User: The target is ferrous iron transport protein A from Betaproteobacteria.

Target sequence: MKSPAHLQTNPSLPTQPVFPLSMASEGARVRVVSFVNGGAFNRRLTEIGINIGAELIVRQCQCGGMVLMRGNARIAIGFGMAHKIAVSPVEP

Starting nanobody, numbered sequentially along the chain: QVQLVESGGGLVQAGGSLRLSCAASRRTSNIITMAWFRQAPGKEREFVAKIEYEDDSTTYGDSVKGRFTISRDKGKNTVYLQMDSLKPEDTAVYYCAALDGLIIGGRLRYEFYWGQGTQVTVSS

A model of the two together, with the target as the first chain:
Amino acid sequence: MKSPAHLQTNPSLPTQPVFPLSMASEGARVRVVSFVNGGAFNRRLTEIGINIGAELIVRQCQCGGMVLMRGNARIAIGFGMAHKIAVSPVEP
Amino acid sequence: QVQLVESGGGLVQAGGSLRLSCAASRRTSNIITMAWFRQAPGKEREFVAKIEYEDDSTTYGDSVKGRFTISRDKGKNTVYLQMDSLKPEDTAVYYCAALDGLIIGGRLRYEFYWGQGTQVTVSS
């Protein structure tokens, strides 16, 4: 990955929808686009590895929340936080 | 393209029940997930429940688990939310949401839609 144009600014056609992370199914691969709230919420999410541009895989949807993978790291978040995270699908 | 229309909201006493419906107005979609969200005045939108169309697995927010049941009609793009043991804290506008999938050029492309919402008011 020398140039990120294929990976980060890939589409000359920005046609991917943005939806709440809480809507993502098990196995989905998504990229964080934005947060509904600013400030402290963004800081807390970034501290646990959920920053804008992060690619996440949904491992599990249960127990009032979600288990996500960022690389090899497992991150558990509640649906209260998940619905405030706007994501878009990632095809690879 | 797809319009989601919620119905079944209204005024109910605490401890009562309501059944919400959400119908997609357009045929021919490959719905992946349908869900309910809610928003009380002055509060942020909250996840309530979702159902995965592939295997009908369901997921609930902690505040409604055990009291609410999401289900759907197979063969129609209609989802239901059965709400039992209602509390004043359940008062909100309830929104249906759908994640739709399309295959375009061999690639999966998602579409996402919100409904207009239906008011549920639970009196004490």

Advisor: All structures and outcomes here are computational predictions, and none has been tested experimentally.

User: What happens in the first trial, Leu99→Pro + Leu108→Tyr?

Advisor: Predicted affinity decreases sharply, so the starting design remains the reference. In its CDR3, Leu99 rests against the target's Phe19, while Leu108 only grazes the target's Glu91. The variant has no reliable modelled pose. Proline may distort the loop, but the two effects cannot be separated.

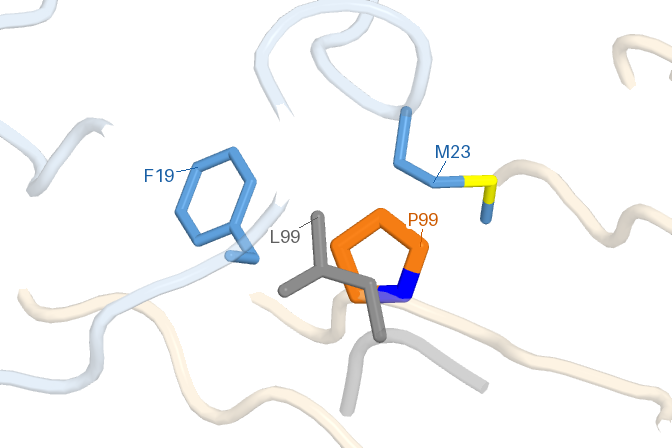
Leu99→Pro beside Phe19 and Met23, with the old side chain in gray, the new one in orange and target residues in blue. The close-ups each come from a single predicted structure, whose polar contacts are dashed; the text counts only contacts that most of the models share.

User: And Lys50→Trp + Tyr110→Phe?

Advisor: This is a much poorer predicted binder, with no dependable pose. Lys50 in CDR2 hydrogen-bonds to the target backbone at Ser22 and Ala24, and Tyr110 in CDR3 lies against the target's Pro17 and Pro89. Phenylalanine keeps the ring, so the likelier cause is tryptophan, whose bulky indole is a poor substitute for lysine's flexible amine.

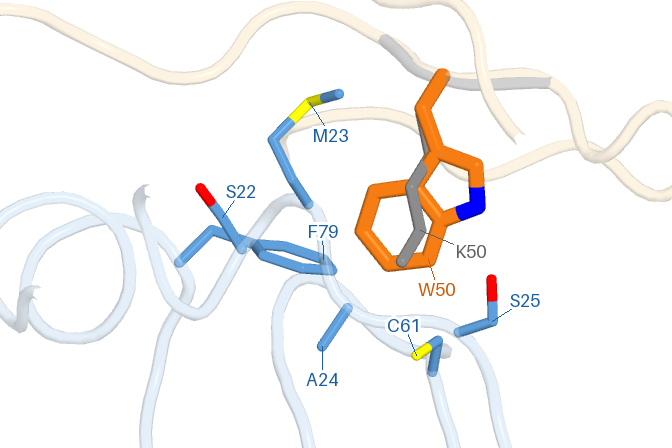
Lys50→Trp laid onto the reference pose, near target Ser22, Ala24 and Cys61.

User: What about Leu99→Phe + Arg109→Gly + Tyr110→Val + Glu111→Pro?

Advisor: Predicted affinity decreases greatly. These CDR3 substitutions alter the residues facing the target's Phe19, Pro17 and Pro89, and remove the arginine that hydrogen-bonds to its Thr15 backbone. No trustworthy pose emerges, and the loss cannot be assigned to any one change.

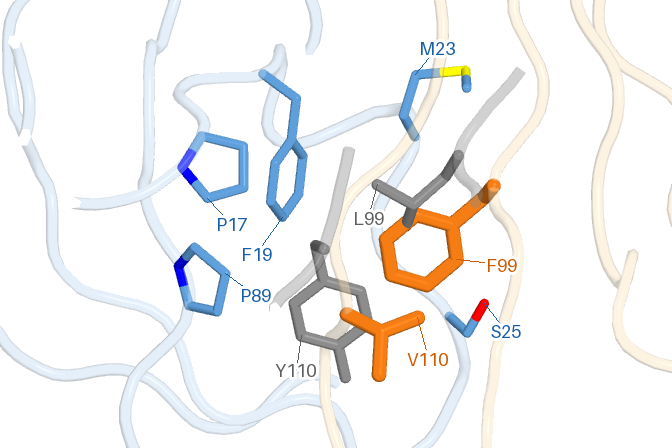
Leu99→Phe and Tyr110→Val with target Pro17, Phe19 and Pro89.

User: How does Ile32→Asp + Gly101→Arg fare?

Advisor: It is a far better predicted binder and becomes the reference. Ile32 in CDR1 only brushes the target's Ser25, whereas Asp32 hydrogen-bonds to it, a natural pairing of carboxylate and hydroxyl. The binder's Glu52 shifts its hydrogen bond from Ser25 to the target's Glu26 backbone, and its Tyr60 gains a backbone bond with the target's Gly64. Position 101 in CDR3 has no lasting contact either way, so Asp32 is the more evident explanation, though it is not tested alone.

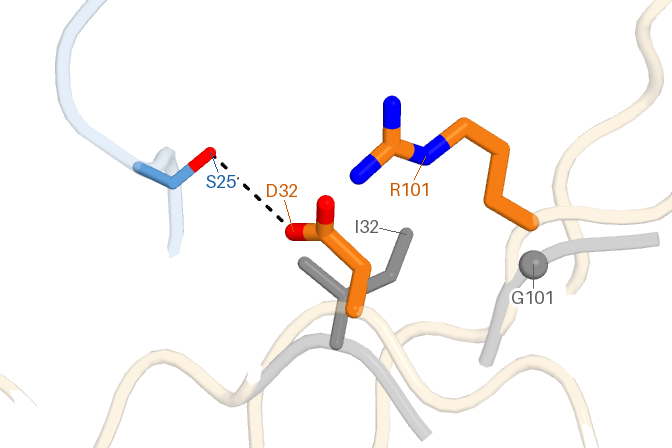
Ile32→Asp and Gly101→Arg, shown with target Ser25.

User: Next is Asp55→Arg + Thr59→Pro.

Advisor: Predicted affinity increases, and both CDR2 substitutions join the reference. Arg55 comes just within reach of the target's Glu26, where a positive charge plausibly suits better than a negative one. Pro59 keeps threonine's contact with the target's Phe79 but leaves Cys61 and Gln62, and the binder's Tyr60 loses its backbone bond. Since contacts are mostly lost, they do not readily explain the gain.

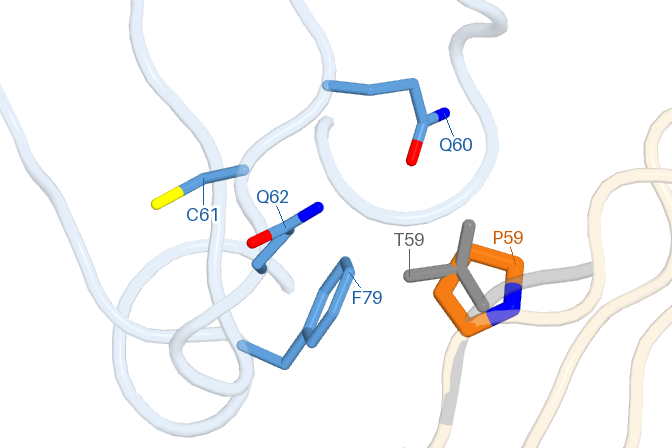
Thr59→Pro among target Gln60, Cys61, Gln62 and Phe79.

User: What does Arg107→Tyr + Glu111→Gly do?

Advisor: Predicted affinity is essentially unchanged, and the reference stays. In CDR3, Tyr107 finds the target's Leu13, where arginine had no stable partner, and Gly111 skims the target's Pro17 as glutamate did. Extra contact at this edge appears to add little, unless the two changes offset each other.

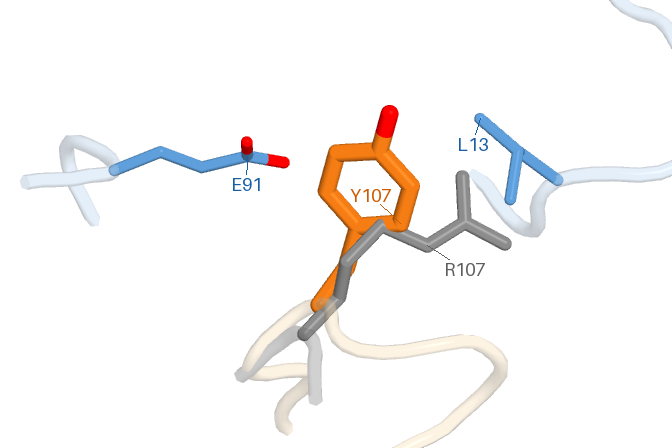
Arg107→Tyr with target Leu13 and Glu91.

User: And Asp32→Gly + Arg109→Lys?

Advisor: The result is a poorer predicted binder. Glycine cannot keep Asp32's hydrogen bond to the target's Ser25, and the binder's Glu52 also lets go of the Glu26 backbone. Arg109 lies against the target's Pro14 in the reference, while Lys109 only grazes Gln16. Either loss could contribute.

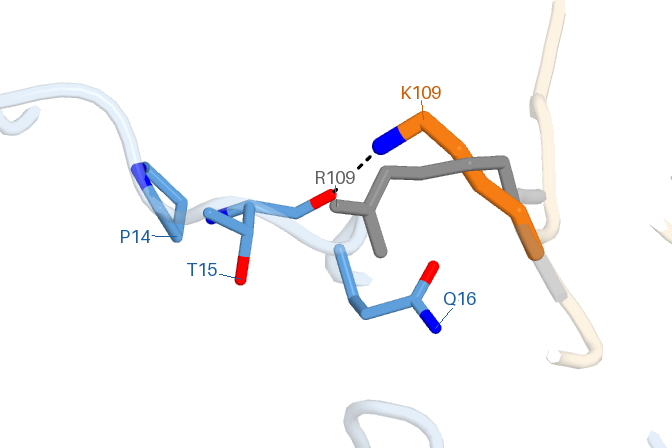
Arg109→Lys near target Pro14, Thr15 and Gln16.

User: What comes of Ala35→Trp + Ala98→Tyr?

Advisor: Predicted affinity decreases steeply, and the variant cannot be placed with confidence. Ala35 in CDR1 sits against the target's Met23, and Ala98 in CDR3 lightly touches it. Small side chains seem to leave room for that methionine, which large rings would probably crowd out.

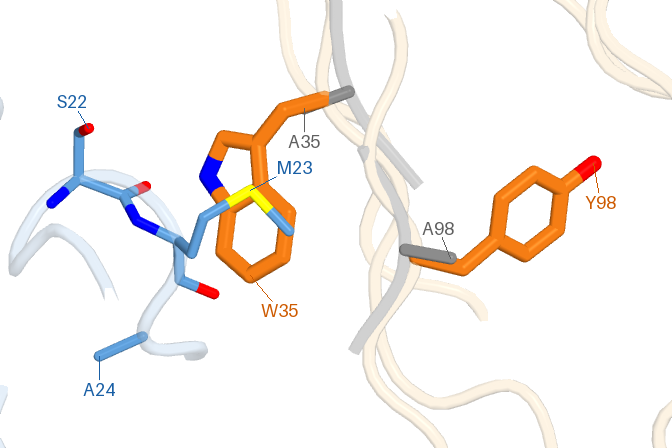
Ala35→Trp and Ala98→Tyr laid onto the reference pose, with target Ser22, Met23 and Ala24.

User: How about Thr33→Pro + Arg109→Leu?

Advisor: That makes a much poorer predicted binder. Pro33 in CDR1 still meets the target's Met23, as threonine does, but the binder's Asp32 and Glu52 lose their hydrogen bonds to Ser25 and Glu26. Leu109 gives up the target's Pro14 for a faint contact with Glu91. Proline may unsettle the neighbouring polar contacts, although it does not act alone here.

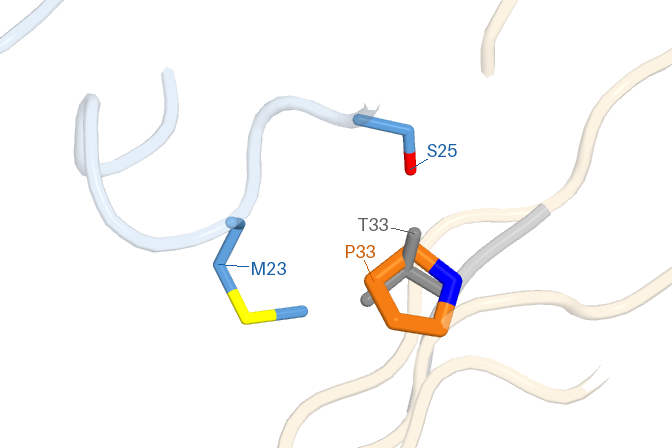
Thr33→Pro beside target Met23 and Ser25.

User: And Thr33→Ile + Ser57→Asp?

Advisor: Again, predicted affinity decreases greatly. Ile33 touches both Met23 and Ser25 on the target, yet the same hydrogen bonds from the binder's Asp32 and Glu52 disappear. Asp57 in CDR2 just reaches the target's Cys61, where serine had no regular contact. The repeated pattern suggests that threonine's small, polar side chain fits best beside Ser25.

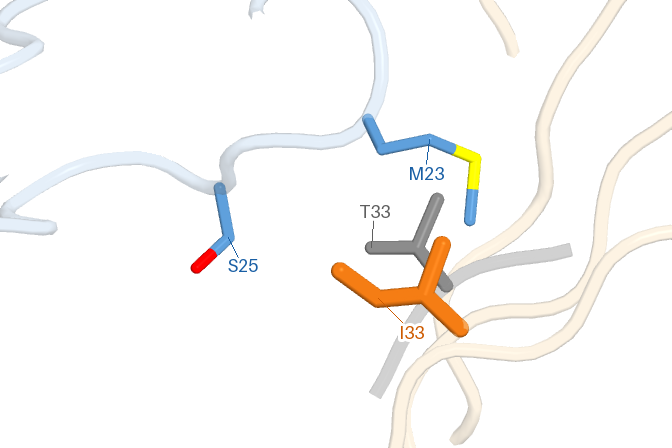
Thr33→Ile with target Met23 and Ser25.

User: What happens with Ser57→Gly + Leu99→Phe?

Advisor: The variant is a far poorer predicted binder. Position 57 stays clear of the target, and Phe99 meets the target's Phe19 as leucine does. However, the binder's Leu108 and Tyr110 lose the backbone hydrogen bonds they make to the target's Gln16 in the reference. The larger ring may displace CDR3, though glycine could also loosen CDR2.

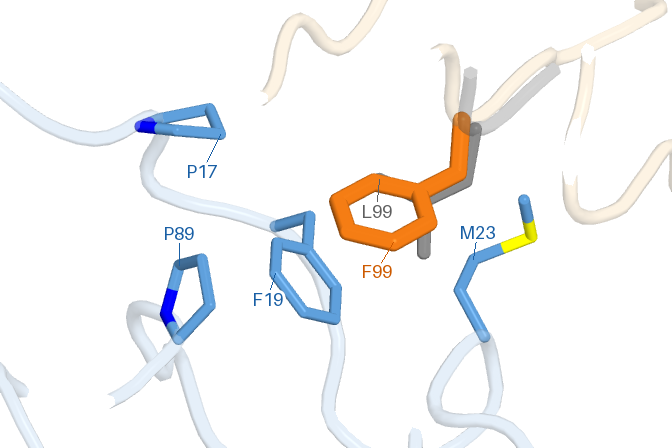
Leu99→Phe near target Pro17, Phe19, Met23 and Pro89.

User: Now Glu52→Arg + Ser57→Lys?

Advisor: Predicted affinity decreases. Glu52 in CDR2 sits near the like-charged target Glu26, but it also hydrogen-bonds to that residue's backbone. Arg52 keeps the contact with the target's Ser25 and loses the bond, while Lys57 finds no consistent partner. The backbone bond may be worth more than relief from the repulsion.

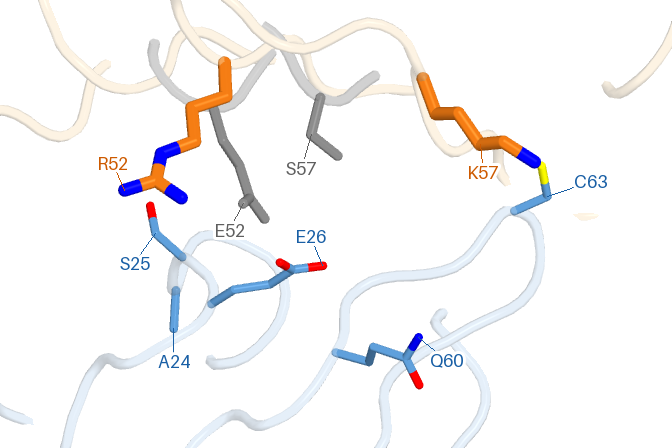
Glu52→Arg and Ser57→Lys around target Ser25, Glu26 and Gln60.

User: What of Ser57→Tyr + Ala98→Gly + Leu99→Phe + Phe112→Asp?

Advisor: There is a large decrease in predicted affinity, with no credible pose. Phe112 in CDR3 covers the target's Pro17, Phe19, Pro20 and Met23, a hydrophobic patch ill suited to aspartate. That is a plausible cause, but the other changes may share it, especially Phe99, which appears in earlier large losses.

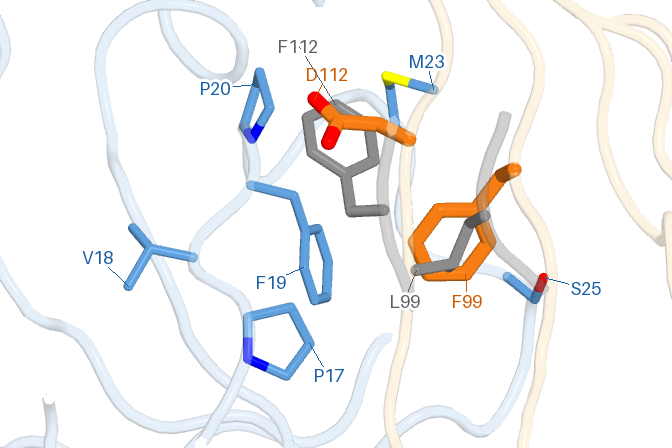
Phe112→Asp and Leu99→Phe with target Pro17, Phe19, Pro20 and Met23.

User: And Thr33→Glu + Leu108→Tyr?

Advisor: This is a much poorer predicted binder. Glu33 keeps the target's Met23 and hydrogen-bonds to Ser25, while Tyr108 retains the backbone bond to the target's Gln16 and adds one to Glu91. Yet the binder's Asp32 and Glu52 lose their bonds to Ser25 and Glu26, as with the earlier replacements of Thr33. The new bonds apparently do not compensate.

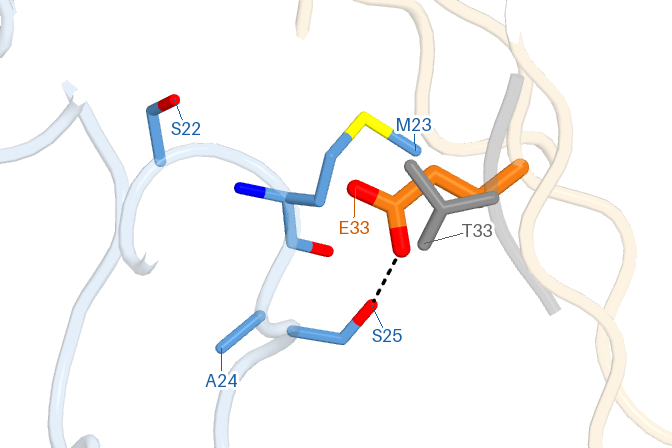
Thr33→Glu beside target Ser22, Met23, Ala24 and Ser25.

User: How does Lys50→Arg + Phe112→Leu turn out?

Advisor: Predicted affinity decreases sharply. Arg50 preserves the bonds to the target's Ser22 and Ala24 backbone but leans on Met23 instead of Phe79. Leu112 holds the target's Phe19 and Met23 while losing Pro17 and Pro20, and the binder's Trp114 also leaves Pro20. Leucine may be too small for this patch, though arginine's effect is not separable.

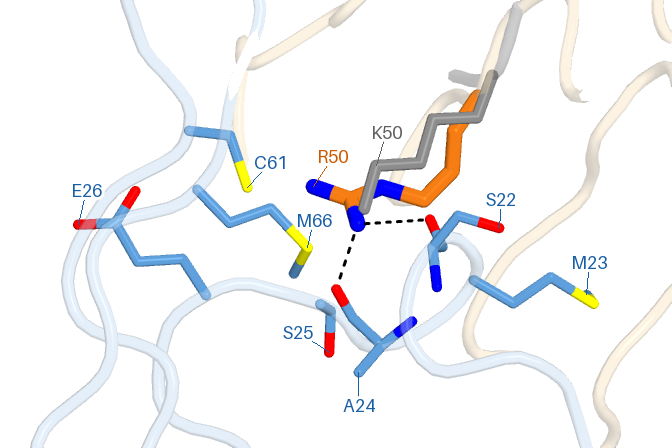
Lys50→Arg with target Ser22, Met23, Ala24 and Ser25.

User: What about Asp32→Phe + Ala98→Tyr?

Advisor: It is a poorer predicted binder. Phe32 makes no lasting target contact, so the Ser25 hydrogen bond goes, along with the bond from the binder's Glu52 to Glu26, just as with glycine. Tyr98 only brushes the target's Met23, like alanine. Because a pose survives here, Trp35 looks the more disruptive half of the earlier pair containing Tyr98.

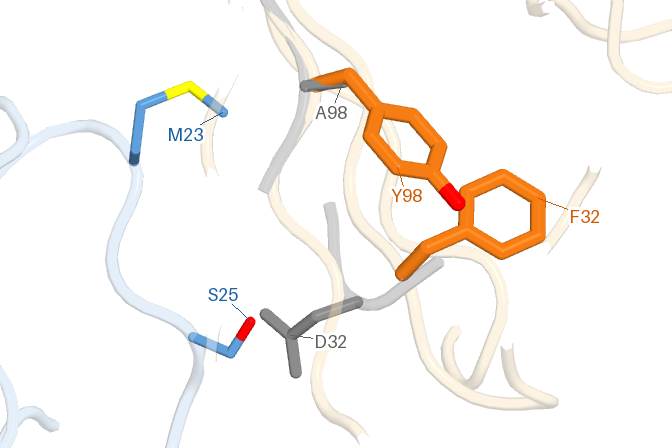
Asp32→Phe and Ala98→Tyr near target Met23 and Ser25.

User: And Thr58→Ala + Pro59→Leu + Leu108→Val + Phe112→Tyr?

Advisor: Predicted affinity increases, making this the new reference. Leu59 keeps the target's Phe79 and also reaches Gln60, which the binder's Glu52 now touches too. Tyr112 covers the same hydrophobic patch as phenylalanine, Val108 keeps the backbone bond to the target's Gln16, and position 58 stays out of contact. In the framework, Phe47 gains the target's His83, while Arg45 loses it and Phe37 and Trp114 leave Pro20. Added packing around Gln60 may help, but no substitution can take sole credit.

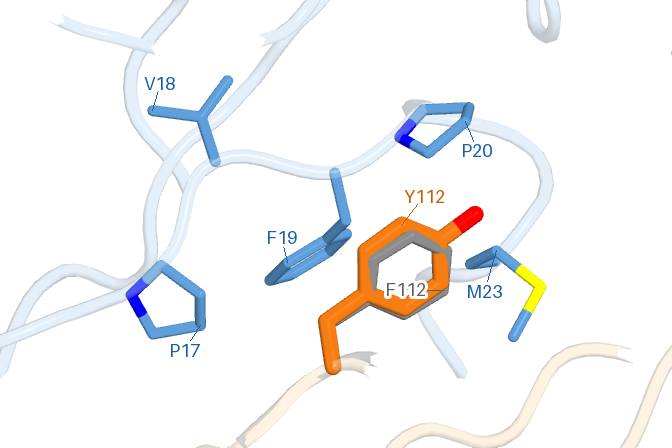
Phe112→Tyr against target Pro17, Phe19, Pro20 and Met23.

User: What follows from Arg109→His + Tyr110→Asn + Glu111→Asp + Tyr112→Phe?

Advisor: The outcome is a poorer predicted binder. Asn110 still touches the target's Pro17 and Pro89 but loses the backbone bond to Gln16, and Phe112 slips off Pro17. Positions 109 and 111 remain marginal contacts. Phe112 reaches Pro17 in earlier designs, so a shift of the loop seems a likelier explanation than the missing hydroxyl at 112.

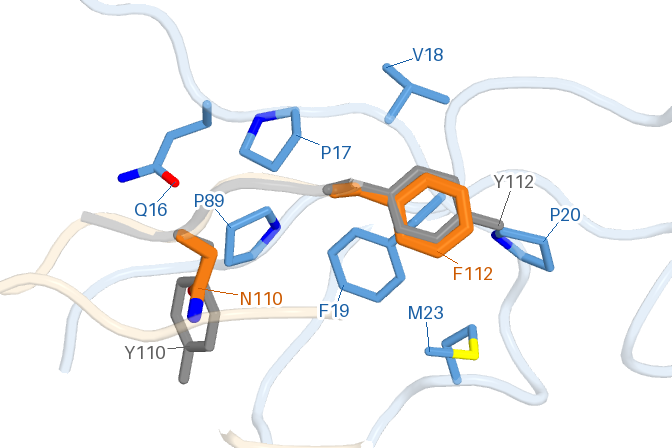
Tyr112→Phe and Tyr110→Asn with target Gln16, Pro17, Phe19 and Pro89.

User: And Lys50→Glu + Arg109→Tyr?

Advisor: Predicted affinity decreases greatly, and no reliable pose remains. Lys50 presumably donates its hydrogen bonds to the backbone carbonyls of the target's Ser22 and Ala24, which a glutamate carboxylate cannot do. Arg109 only skims the target's Pro14 to Gln16, so the charge reversal is the likelier cause.

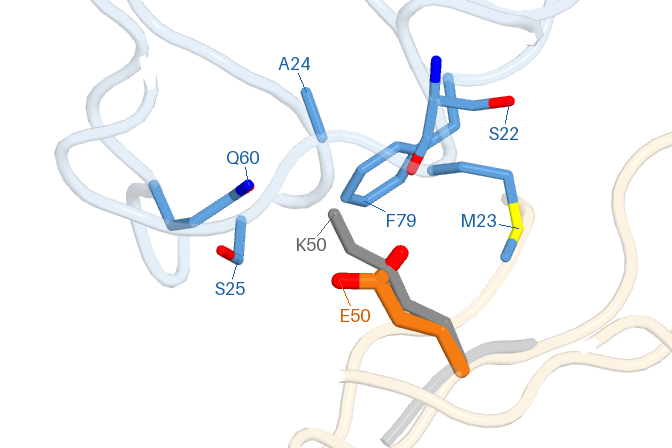
Lys50→Glu laid onto the reference pose, near target Ser22, Ala24 and Phe79.

User: Which design is best overall?

Advisor: The best carries Ile32→Asp + Asp55→Arg + Thr58→Ala + Thr59→Leu + Gly101→Arg + Leu108→Val + Phe112→Tyr. It is a far better predicted binder than the start, with a confidently modelled interface.

Final sequence: QVQLVESGGGLVQAGGSLRLSCAASRRTSNIDTMAWFRQAPGKEREFVAKIEYERDSALYGDSVKGRFTISRDKGKNTVYLQMDSLKPEDTAVYYCAALDRLIIGGRVRYEYYWGQGTQVTVSS

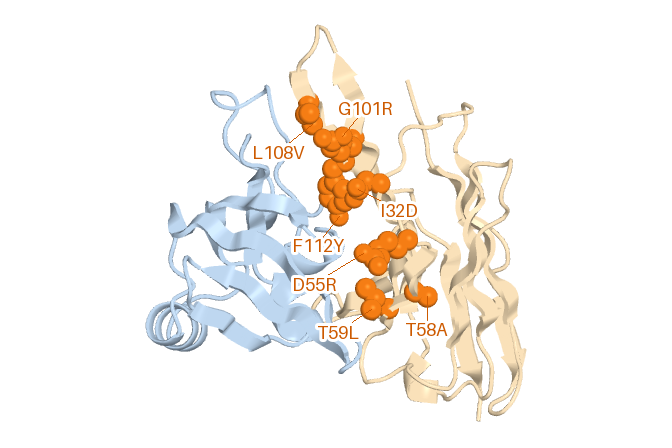
The final complex, with the target in pale blue, the binder in pale orange and side chains that differ from the start as orange spheres.

User: What does this target want from a binder?

Advisor: The predictions favor a snug hydrophobic fit around the target's Met23 and Phe19, bordered by hydrogen bonds. On the binder, that means small residues at Thr33, Ala35 and Ala97, leucine at 99, and an aromatic ring at 112 extending over the target's Pro17 and Pro20. Tyr110 covers the target's Pro17 and Pro89, and the binder backbone at 108 and 110 holds Gln16.

For the polar contacts, they favor the binder's Lys50 facing the Ser22 and Ala24 backbone, Asp32 facing Ser25, and Glu52 facing the Glu26 backbone. The binder's Leu59 and Phe47 pack against the target's Phe79, and its framework Glu44, never varied, hydrogen-bonds to Asn37 and forms a salt bridge with Lys84.

Since substitutions always come in groups, individual preferences are inferences. The predictions disfavor replacing Thr33 or Lys50, losing the carboxylate at 32 or 52, adding bulk at 35, placing proline or phenylalanine at 99, and removing the ring at 112. A new contact seems to be worth little when it costs the hydrogen bonds around the target's Ser25 and Glu26.